# Side-chain swaps in a nanobody against a methyltransferase domain protein

The target was a methylated-DNA-[protein]-cysteine S-methyltransferase DNA binding domain-containing protein from Gammaproteobacteria.

Target sequence: MPQYCSTSSDELARQILQVVALIPYGKVASYGQIAKLAGLPKHARLVGYVLKHLDQATEIPWHRVINSQGKISLSKLDHCGDNIQRLKLLEEGVMVIADKINLKQYQWMNEL

Starting nanobody (VHH), numbered sequentially along the chain: QLQLVESGGGLVQAGGSLRLSCTASGRQIVMGWFRQGPGKEREFVARIFWNSGSTYYADSVKGRFTISRDNAKNTLYLQMNSLKSEDTAVYYCAAISFDFRNPGGKYSSWGKGTRVTVSS

Folding the sequences together gives this model.
């Protein structure tokens, strides 16, 4: 892997994605939660920016990141117009009702 | 794969203290300590998220053990105070490295362990 030292924005994206990759199957985490664990506690908006710009072929579980109200907020659609984030969460057994997730049941409690 | 080298184990009387160290040879997201007592399964002791410094402890060690790190030395520590005989174990350092191909929180790197014996 090439050395990752070209810009501070690239390093921040790496720090964010490293934490997103830790979210377990069937669990969700908020943007602020990811930012805090990444060591960037005031940069929750940067988390959203990084996730919106991910390659569609990524193995990073971006779909497990939601807002602090438990709502899915990434609007990527498949070829049939279905929300990709919702579909991926439902496949993992995460109930999504009216774009909202029960955080008491599904929020990652930072267990590993 | 990260190389992890523990040190600091030894024989100590109950009520005493030890500090374990673990030096890592690369980049990690999370580091932690596990232990395996005689005839027991390996169990979680503590972990730290490297960038944030956020820490998590097993209930059996809360208030007695402190996990910390030194970013400049890429070294993890475990300060063990008020040691009890049930703390006797081999203590292992473990780390989670980032792997875009296999996301998920697996401790993929392990040290060889350092023995701690707490005598009464």
């Amino acid at each position: 892997m090439p050395q990752y030292c070209s810009t501070s924005s690239d390093e921040l994206a790496r720090q964010i994605l490293q934490v997103v990759a830790l979210i377990p199957y069937g669990k969700v985490a908020s943007y602020g939660q990811i930012a805090k664990l990444a060591g960037l506690p005031k940069h929750a908006r940067l988390v959203g920016y990084v996730l919106k710009h991910l390659d569609q072929a990524t193995e990073i579980p971006w779909h497990r990141v939601i807002n602090s109200q438990g709502k899915i907020s990434l609007s990527k659609l498949d070829h049939c117009g279905d929300n990709i984030q919702r579909l991926k969460l439902l496949e993992e057994g995460v109930m999504v009702i009216a774009d909202k997730i029960n955080l008491k049941q599904y929020q990652w409690m930072n267990e590993l | 794969q990260l190389q992890l080298v523990e040190s600091g184990g030894g024989l100590v009387q109950a009520g005493g203290s030890l500090r374990l160290s673990c030096t890592a040879s690369g980049r990690q997201i999370v580091m932690g300590w596990f232990r395996q007592g005689p005839g027991k399964e390996r169990e979680f002791v503590a972990r730290i998220f490297w960038n944030s410094g956020s820490t998590y402890y097993a209930d059996s060690v809360k208030g007695r053990f402190t996990i910390s790190r030194d970013n400049a030395k890429n070294t993890l520590y475990l300060q063990m105070n008020s040691l009890k005989s049930e703390d006797t174990a081999v203590y292992y350092c473990a780390a989670i490295s980032f792997d875009f191909r296999n996301p998920g929180g697996k401790y993929s790197s392990w040290g060889k362990g350092t023995r701690v014996t707490v005598s009464s």

All structures were predicted, and all changes in binding were computed from them rather than measured.

## 1. R47H

With R47H, the modelled interface improved over the starting design. The binder's arginine had rested against target L112. Histidine kept that contact, added one with target E111 and formed a hydrogen bond to the backbone of target N110. Its compact polar ring probably suited the target's C-terminal tail better than a long, flexible side chain did.

Elsewhere, binder Y56 gained contact with target E111 but lost its hydrogen bond to N110, while binder R27 and F49 stopped packing against target R14 and L112, respectively. This variant became the parent sequence.

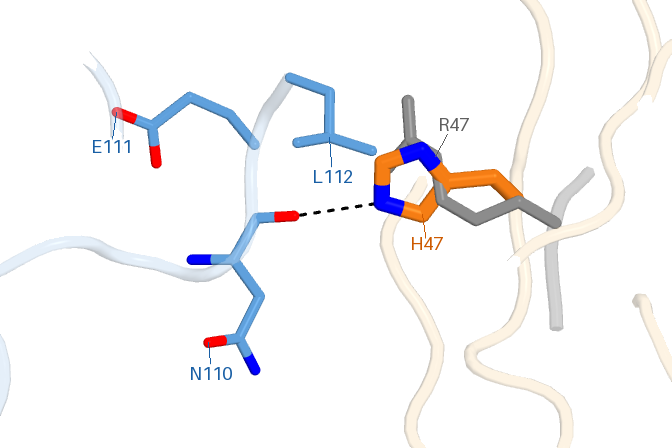
R47H is shown with the old side chain in gray, the new one in orange, and target N110, E111 and L112 in blue. Dashes in these pictures mark polar contacts in a single prediction; the text counts only contacts that most of the models share.

## 2. F49D

The F49D variant was a far poorer predicted binder than the parent sequence. Phenylalanine had nestled among target L22, L37, W108 and N110, a largely hydrophobic patch. With aspartate, the nanobody could not be placed reliably on the target. Burying a carboxylate among leucines and a tryptophan is costly, which, along with the loss of the ring, likely explained the result. F49 stayed.

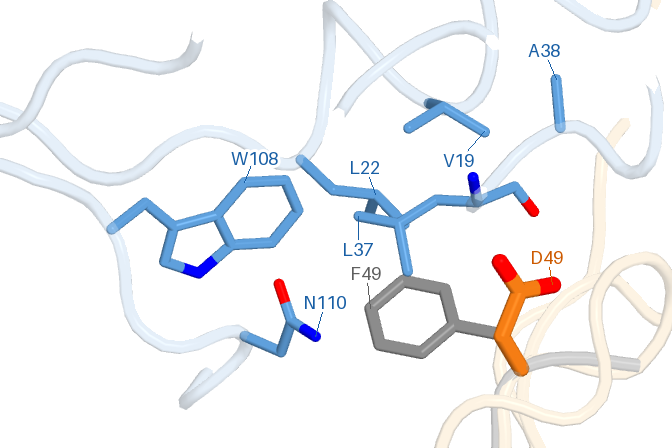
F49D is overlaid on the earlier design's pose, beside target V19, L22, L37, A38, W108 and N110.

## 3. F98S

Swapping in serine, F98S, left predicted binding about the same. The ring had lain against target L17 and Q18, whereas the new residue was linked to Q18 by a backbone hydrogen bond. Binder F100 also picked up contact with Q18. These gains may have offset the lost packing, or the ring may have contributed little to begin with. The swap was not kept.

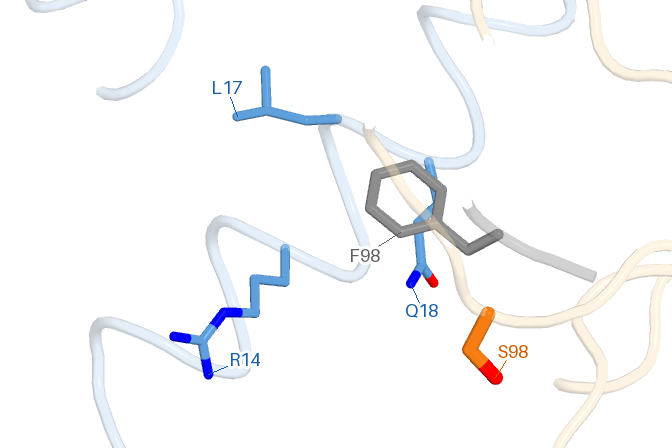
F98S appears with target R14, L17 and Q18.

## 4. G53D

G53D performed on a par with the parent sequence in silico. Neither glycine nor aspartate touched the target consistently. Binder S52 lost its hydrogen bond to the backbone of target L37, while binder R27 no longer sat near the like charge of target R14. A lost bond and a relieved repulsion might have cancelled out, or both might have been minor. Glycine remained.

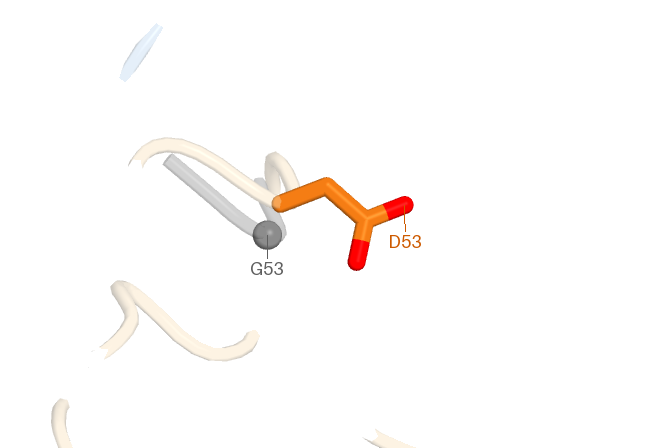
G53D is shown with no target residue near enough to be drawn.

## 5. F98T

The modelled interface was neither better nor worse for F98T. Where phenylalanine had contacted target L17 and Q18, threonine only grazed Q18. Binder R27 lost both its salt bridge to target E11 and its closeness to target R14, and binder P103 parted from target E59. As with serine, the result suggested that position 98 did not need an aromatic ring. The parent sequence was unchanged.

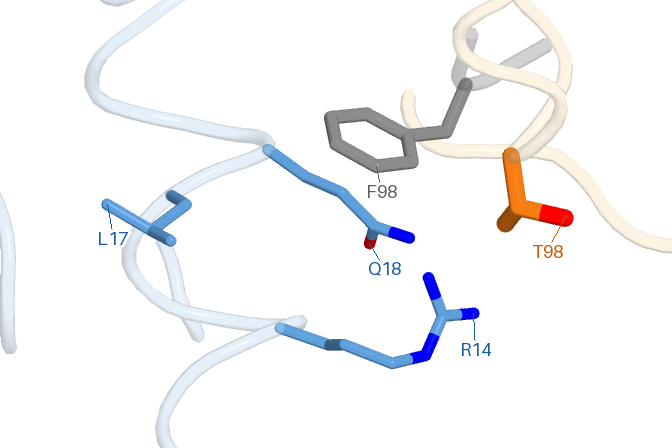
Target R14, L17 and Q18 are drawn around F98T.

## 6. I96M

I96M underperformed the parent sequence in silico. Isoleucine had contacted target L22. Methionine did so too and also reached target L112, while binder F98 gained contact with target A21. These added contacts did not account for the decline. One possibility was that flexible methionine cost more to hold in place than the stiffer, β-branched isoleucine. The swap was dropped.

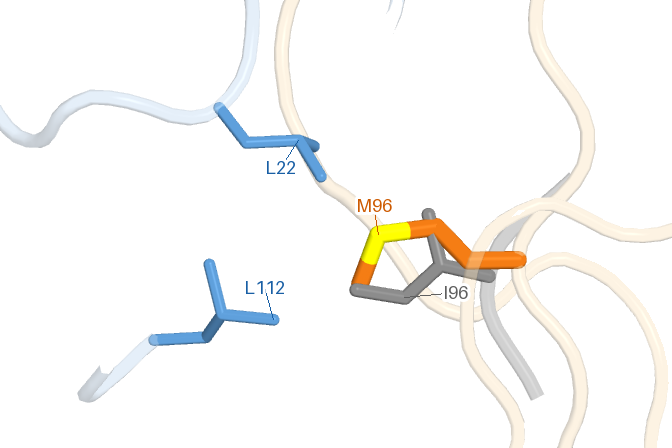
I96M is seen alongside target L22 and L112.

## 7. S52N

The modelled interface deteriorated sharply with S52N. Serine had sat against target L37 and hydrogen-bonded to its backbone. The asparagine variant gave no trustworthy binding arrangement, so its contacts could not be read. Asparagine can also form hydrogen bonds, which pointed to its extra bulk, so near the target's main chain, as the likelier problem. The variant was set aside.

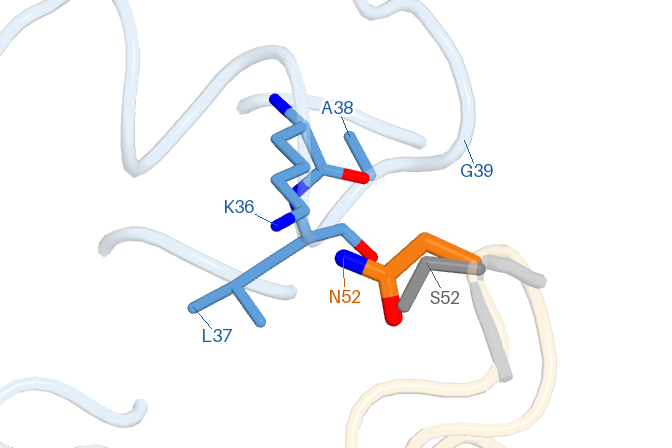
S52N is superimposed on the earlier design's pose, with target K36, L37, A38 and G39.

## 8. F100R

F100R made little difference to predicted binding. Phenylalanine had leaned on target R14 and L17, while arginine only brushed target L17, E59 and I60, forming no salt bridge with the glutamate. Binder F98 gained contact with target A21. Tolerance of so different a side chain suggested that position 100 bore little of the load. The swap was not adopted.

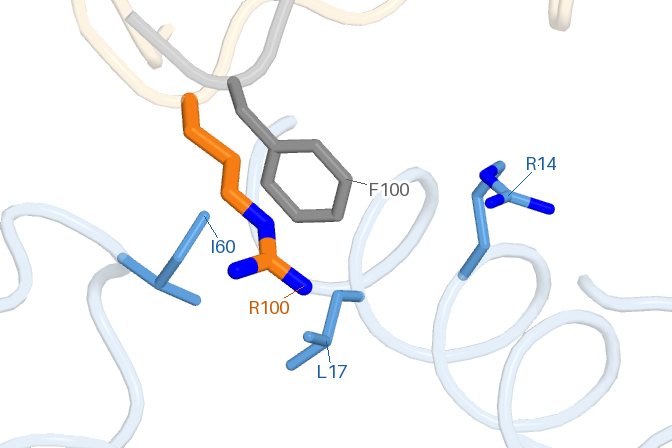
The close-up shows F100R with target R14, L17 and I60.

## 9. F100L

The F100L variant roughly matched the parent sequence in silico. The ring's packing against target R14 and L17 gave way to glancing leucine contacts with target L17 and I60. A hydrophobic replacement thus fared much as the charged one had, again implying a permissive position. F100 was retained.

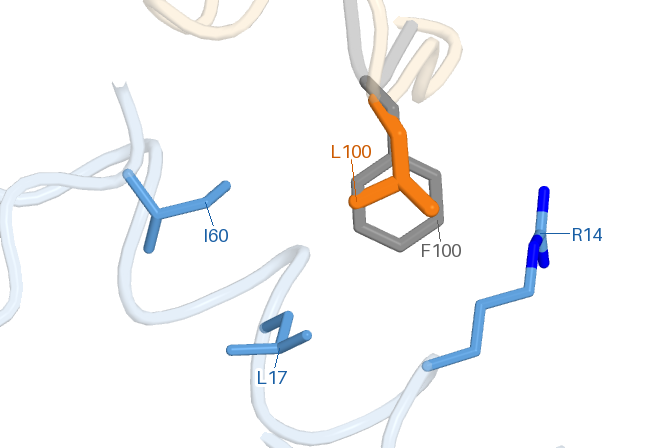
F100L is pictured next to target R14, L17 and I60.

## 10. N51S

N51S produced a poorer predicted binder. Asparagine had formed a hydrogen bond to the backbone of target A38. Serine merely skimmed target L37, A38 and G39, and binder Y56 lost its contact with target N110. Although both side chains are polar, serine was probably too short to make the same bond. The parent sequence kept N51.

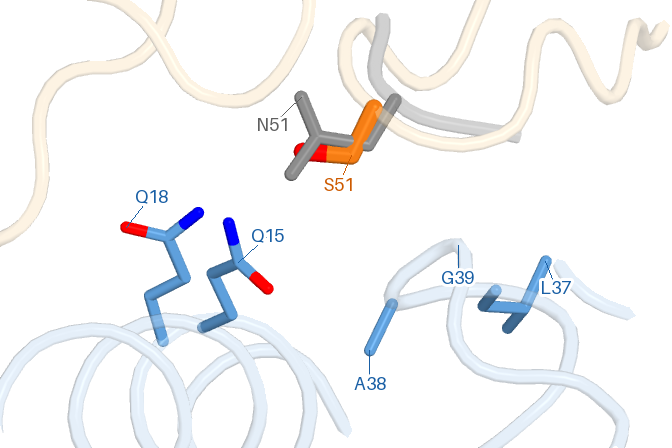
N51S is displayed with target Q15, Q18, L37, A38 and G39.

## 11. I29H

After the I29H swap, the modelled interface deteriorated. Isoleucine had spanned target Q18 and L22, which lie about one turn apart on a helix. Histidine held on to Q18 alone. The polar ring was plausibly a worse partner for leucine than an aliphatic side chain, and the swap was discarded.

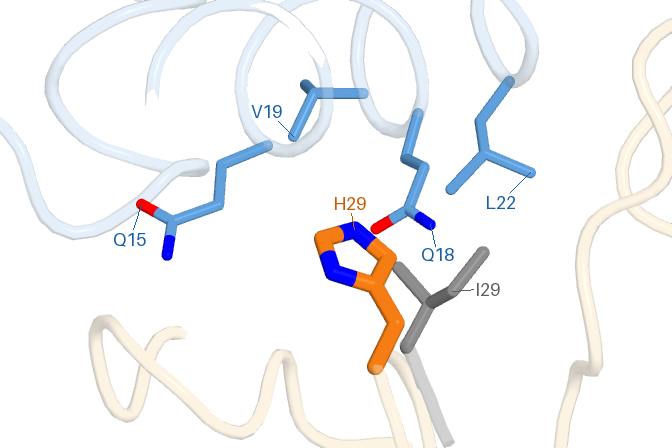
Target Q15, Q18, V19 and L22 accompany I29H.

## 12. S52Q

S52Q underperformed by a wide margin in silico. Serine had supplied packing against target L37 and a hydrogen bond to its backbone, but with glutamine no dependable placement of the nanobody emerged. Together with S52N, this suggested that position 52 lacked room for a larger side chain. The swap was not carried forward.

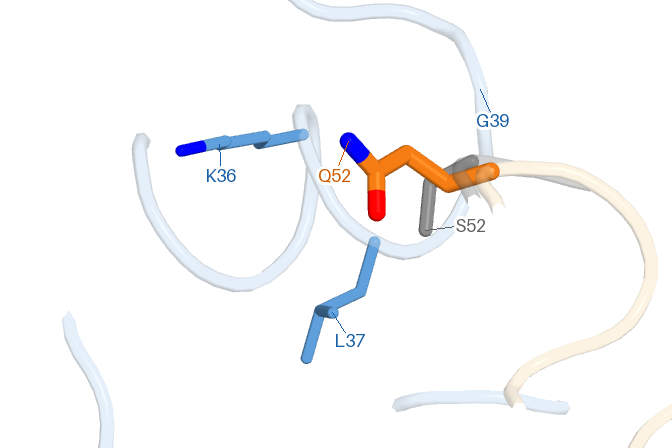
S52Q is shown near target K36, L37 and G39.

## 13. P103V

The P103V variant was a better predicted binder than the parent sequence. Proline had touched target E59 and I60, and valine kept only I60. The gains appeared elsewhere, as binder F98 reached target Q15 and binder Y107 met target L112.

Proline restricts the backbone, so replacing it may have let this binder loop settle more favorably against both the target's helix and its tail. P103V joined R47H in the parent sequence.

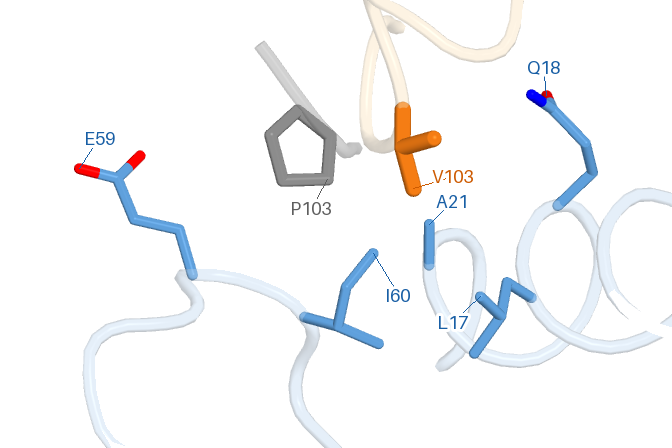
P103V appears among target L17, Q18, A21, E59 and I60.

## 14. H47L

With H47L, the modelled interface deteriorated greatly. Histidine had hydrogen-bonded to the backbone of target N110 while lying against E111 and L112. The leucine variant yielded no reliable model of the complex.

Leucine's side chain cannot make that bond, but the original arginine had lacked it too and still sat against the target. The comparison suggested that this site preferred a polar residue, with histidine the best fit of those tried. H47 stayed.

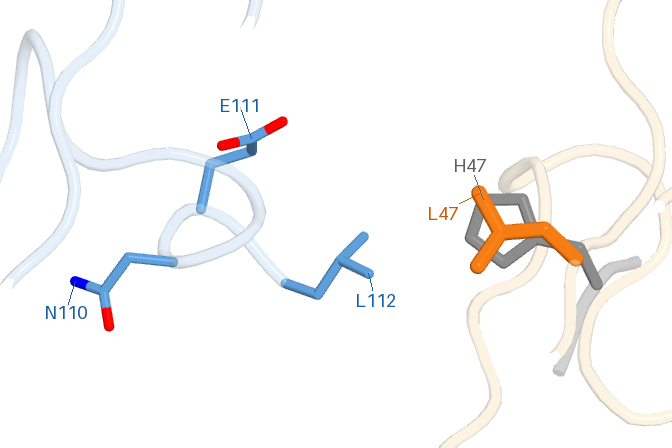
H47L is drawn with target N110, E111 and L112.

## 15. S52G

S52G outperformed the parent sequence in silico. By this stage serine still contacted target L37 but no longer showed its earlier hydrogen bond. Glycine made only faint contact with target K36, L37, A38 and G39, and binder N51 lost its hydrogen bond to the backbone of A38.

The contacts alone did not explain the gain. Read alongside the asparagine and glutamine variants, it suggested a tight spot where minimal bulk, or glycine's backbone freedom, helped. The parent sequence now carried R47H + S52G + P103V.

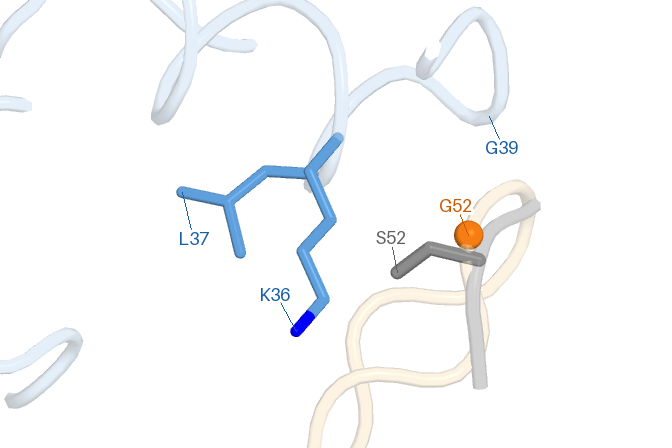
The view shows S52G beside target K36, L37 and G39.

## 16. S54D

S54D gave a much poorer predicted binder. Serine had only lightly touched target K36, L37 and N110, whereas aspartate formed a salt bridge with K36 and pressed against L37. Binder N51 gained a hydrogen bond to the backbone of K36, and binder I29 reached target V19. However, binder V30, H47 and F98 lost contact with target L112, E111 and R14, respectively.

The new attraction may have drawn the nanobody away from the target's tail, or stripping water from the carboxylate may have cost more than the salt bridge returned. The swap was rejected.

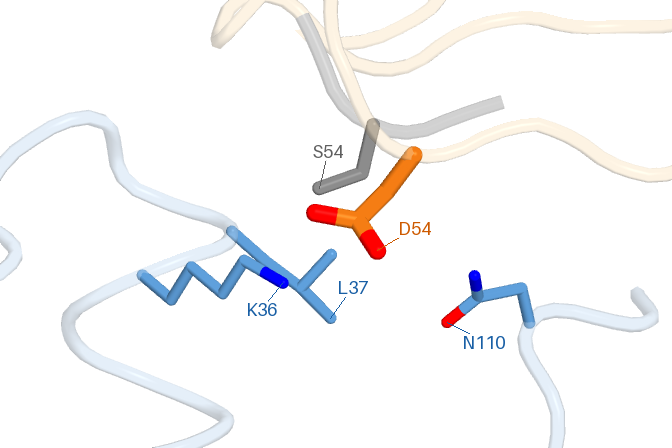
S54D is seen with target K36, L37 and N110.

## 17. Y56F

Predicted binding held roughly steady with Y56F. Tyrosine and phenylalanine both lay against target N110 and E111. The hydroxyl therefore seemed dispensable, consistent with binder Y56 having lost its hydrogen bond to N110 when R47H was introduced. Tyrosine remained in the parent sequence.

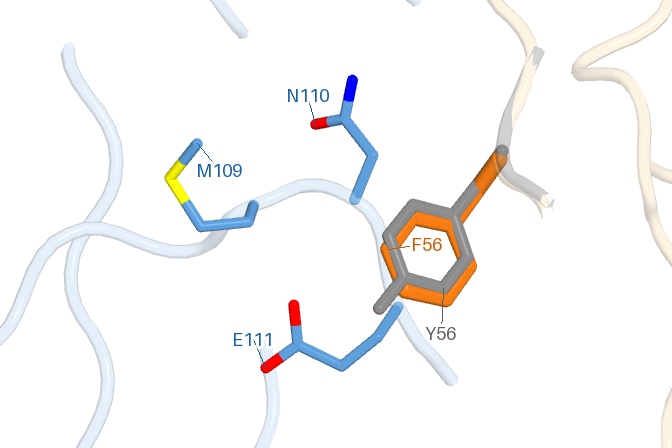
Target M109, N110 and E111 are shown around Y56F.

## 18. F100Y

The F100Y variant was about as good a predicted binder as the parent sequence. Phenylalanine now contacted just target Q18, and tyrosine added target R14 and I60. The broader contact brought no clear benefit, in keeping with this position's indifference to arginine and leucine. The swap was not kept.

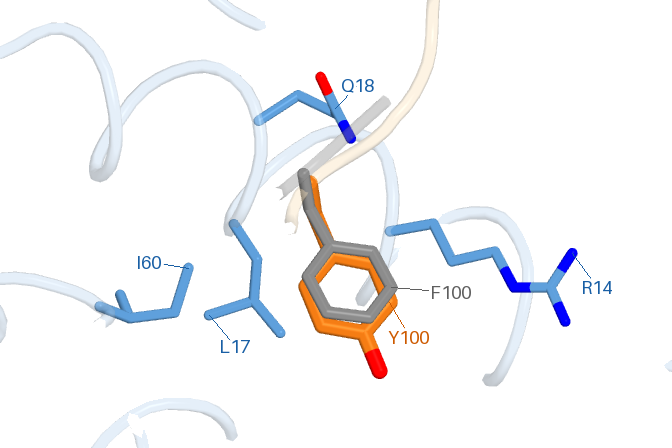
F100Y is pictured with target R14, L17, Q18 and I60.

## What the predictions favored

The best design overall was R47H + S52G + P103V. It was a far better predicted binder than the starting nanobody, and its interface was modelled with confidence.

Final sequence: QLQLVESGGGLVQAGGSLRLSCTASGRQIVMGWFRQGPGKEREFVAHIFWNGGSTYYADSVKGRFTISRDNAKNTLYLQMNSLKSEDTAVYYCAAISFDFRNVGGKYSSWGKGTRVTVSS

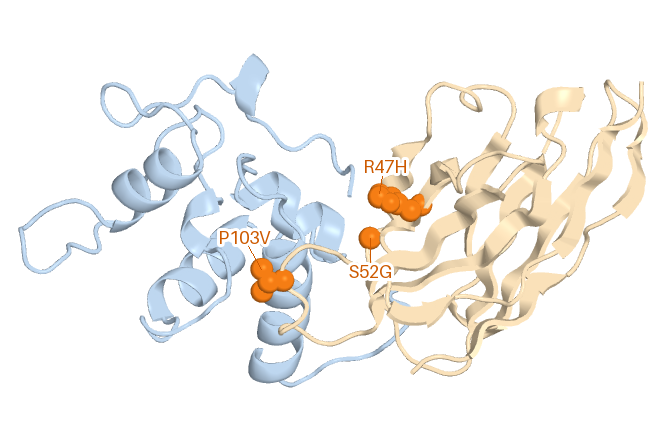
The whole final complex shows the target in pale blue and the binder in pale orange, with side chains that differ from the start as orange spheres.

The predictions favored hydrophobic side chains around target L22, L37 and W108: aromatic F49 on the binder, supported by isoleucines at 29 and 96. At the target's tail they favored histidine at binder position 47, which combined packing with a hydrogen bond to the main chain. Glycine was preferred at binder position 52, valine over proline at 103, and asparagine over serine at 51, though that last comparison preceded S52G.

The final model also contained a salt bridge from binder R27 to target E11, backbone hydrogen bonds from binder D99 and G104 to target Q18 and A21, and contacts from binder V30 and Y107 to target L112. None of these binder residues was swapped, so their importance remained uncertain. Binder positions 53, 56, 98 and 100 tolerated the swaps tried without benefiting from them.

On the binder, the predictions argued against aspartate at 49 or 54, larger amide side chains at 52, leucine at 47, histidine at 29 and methionine at 96. Overall, they favored covering the target's hydrophobic patch, meeting its tail with a compact polar ring, and leaving room beside its K36 to G39 stretch.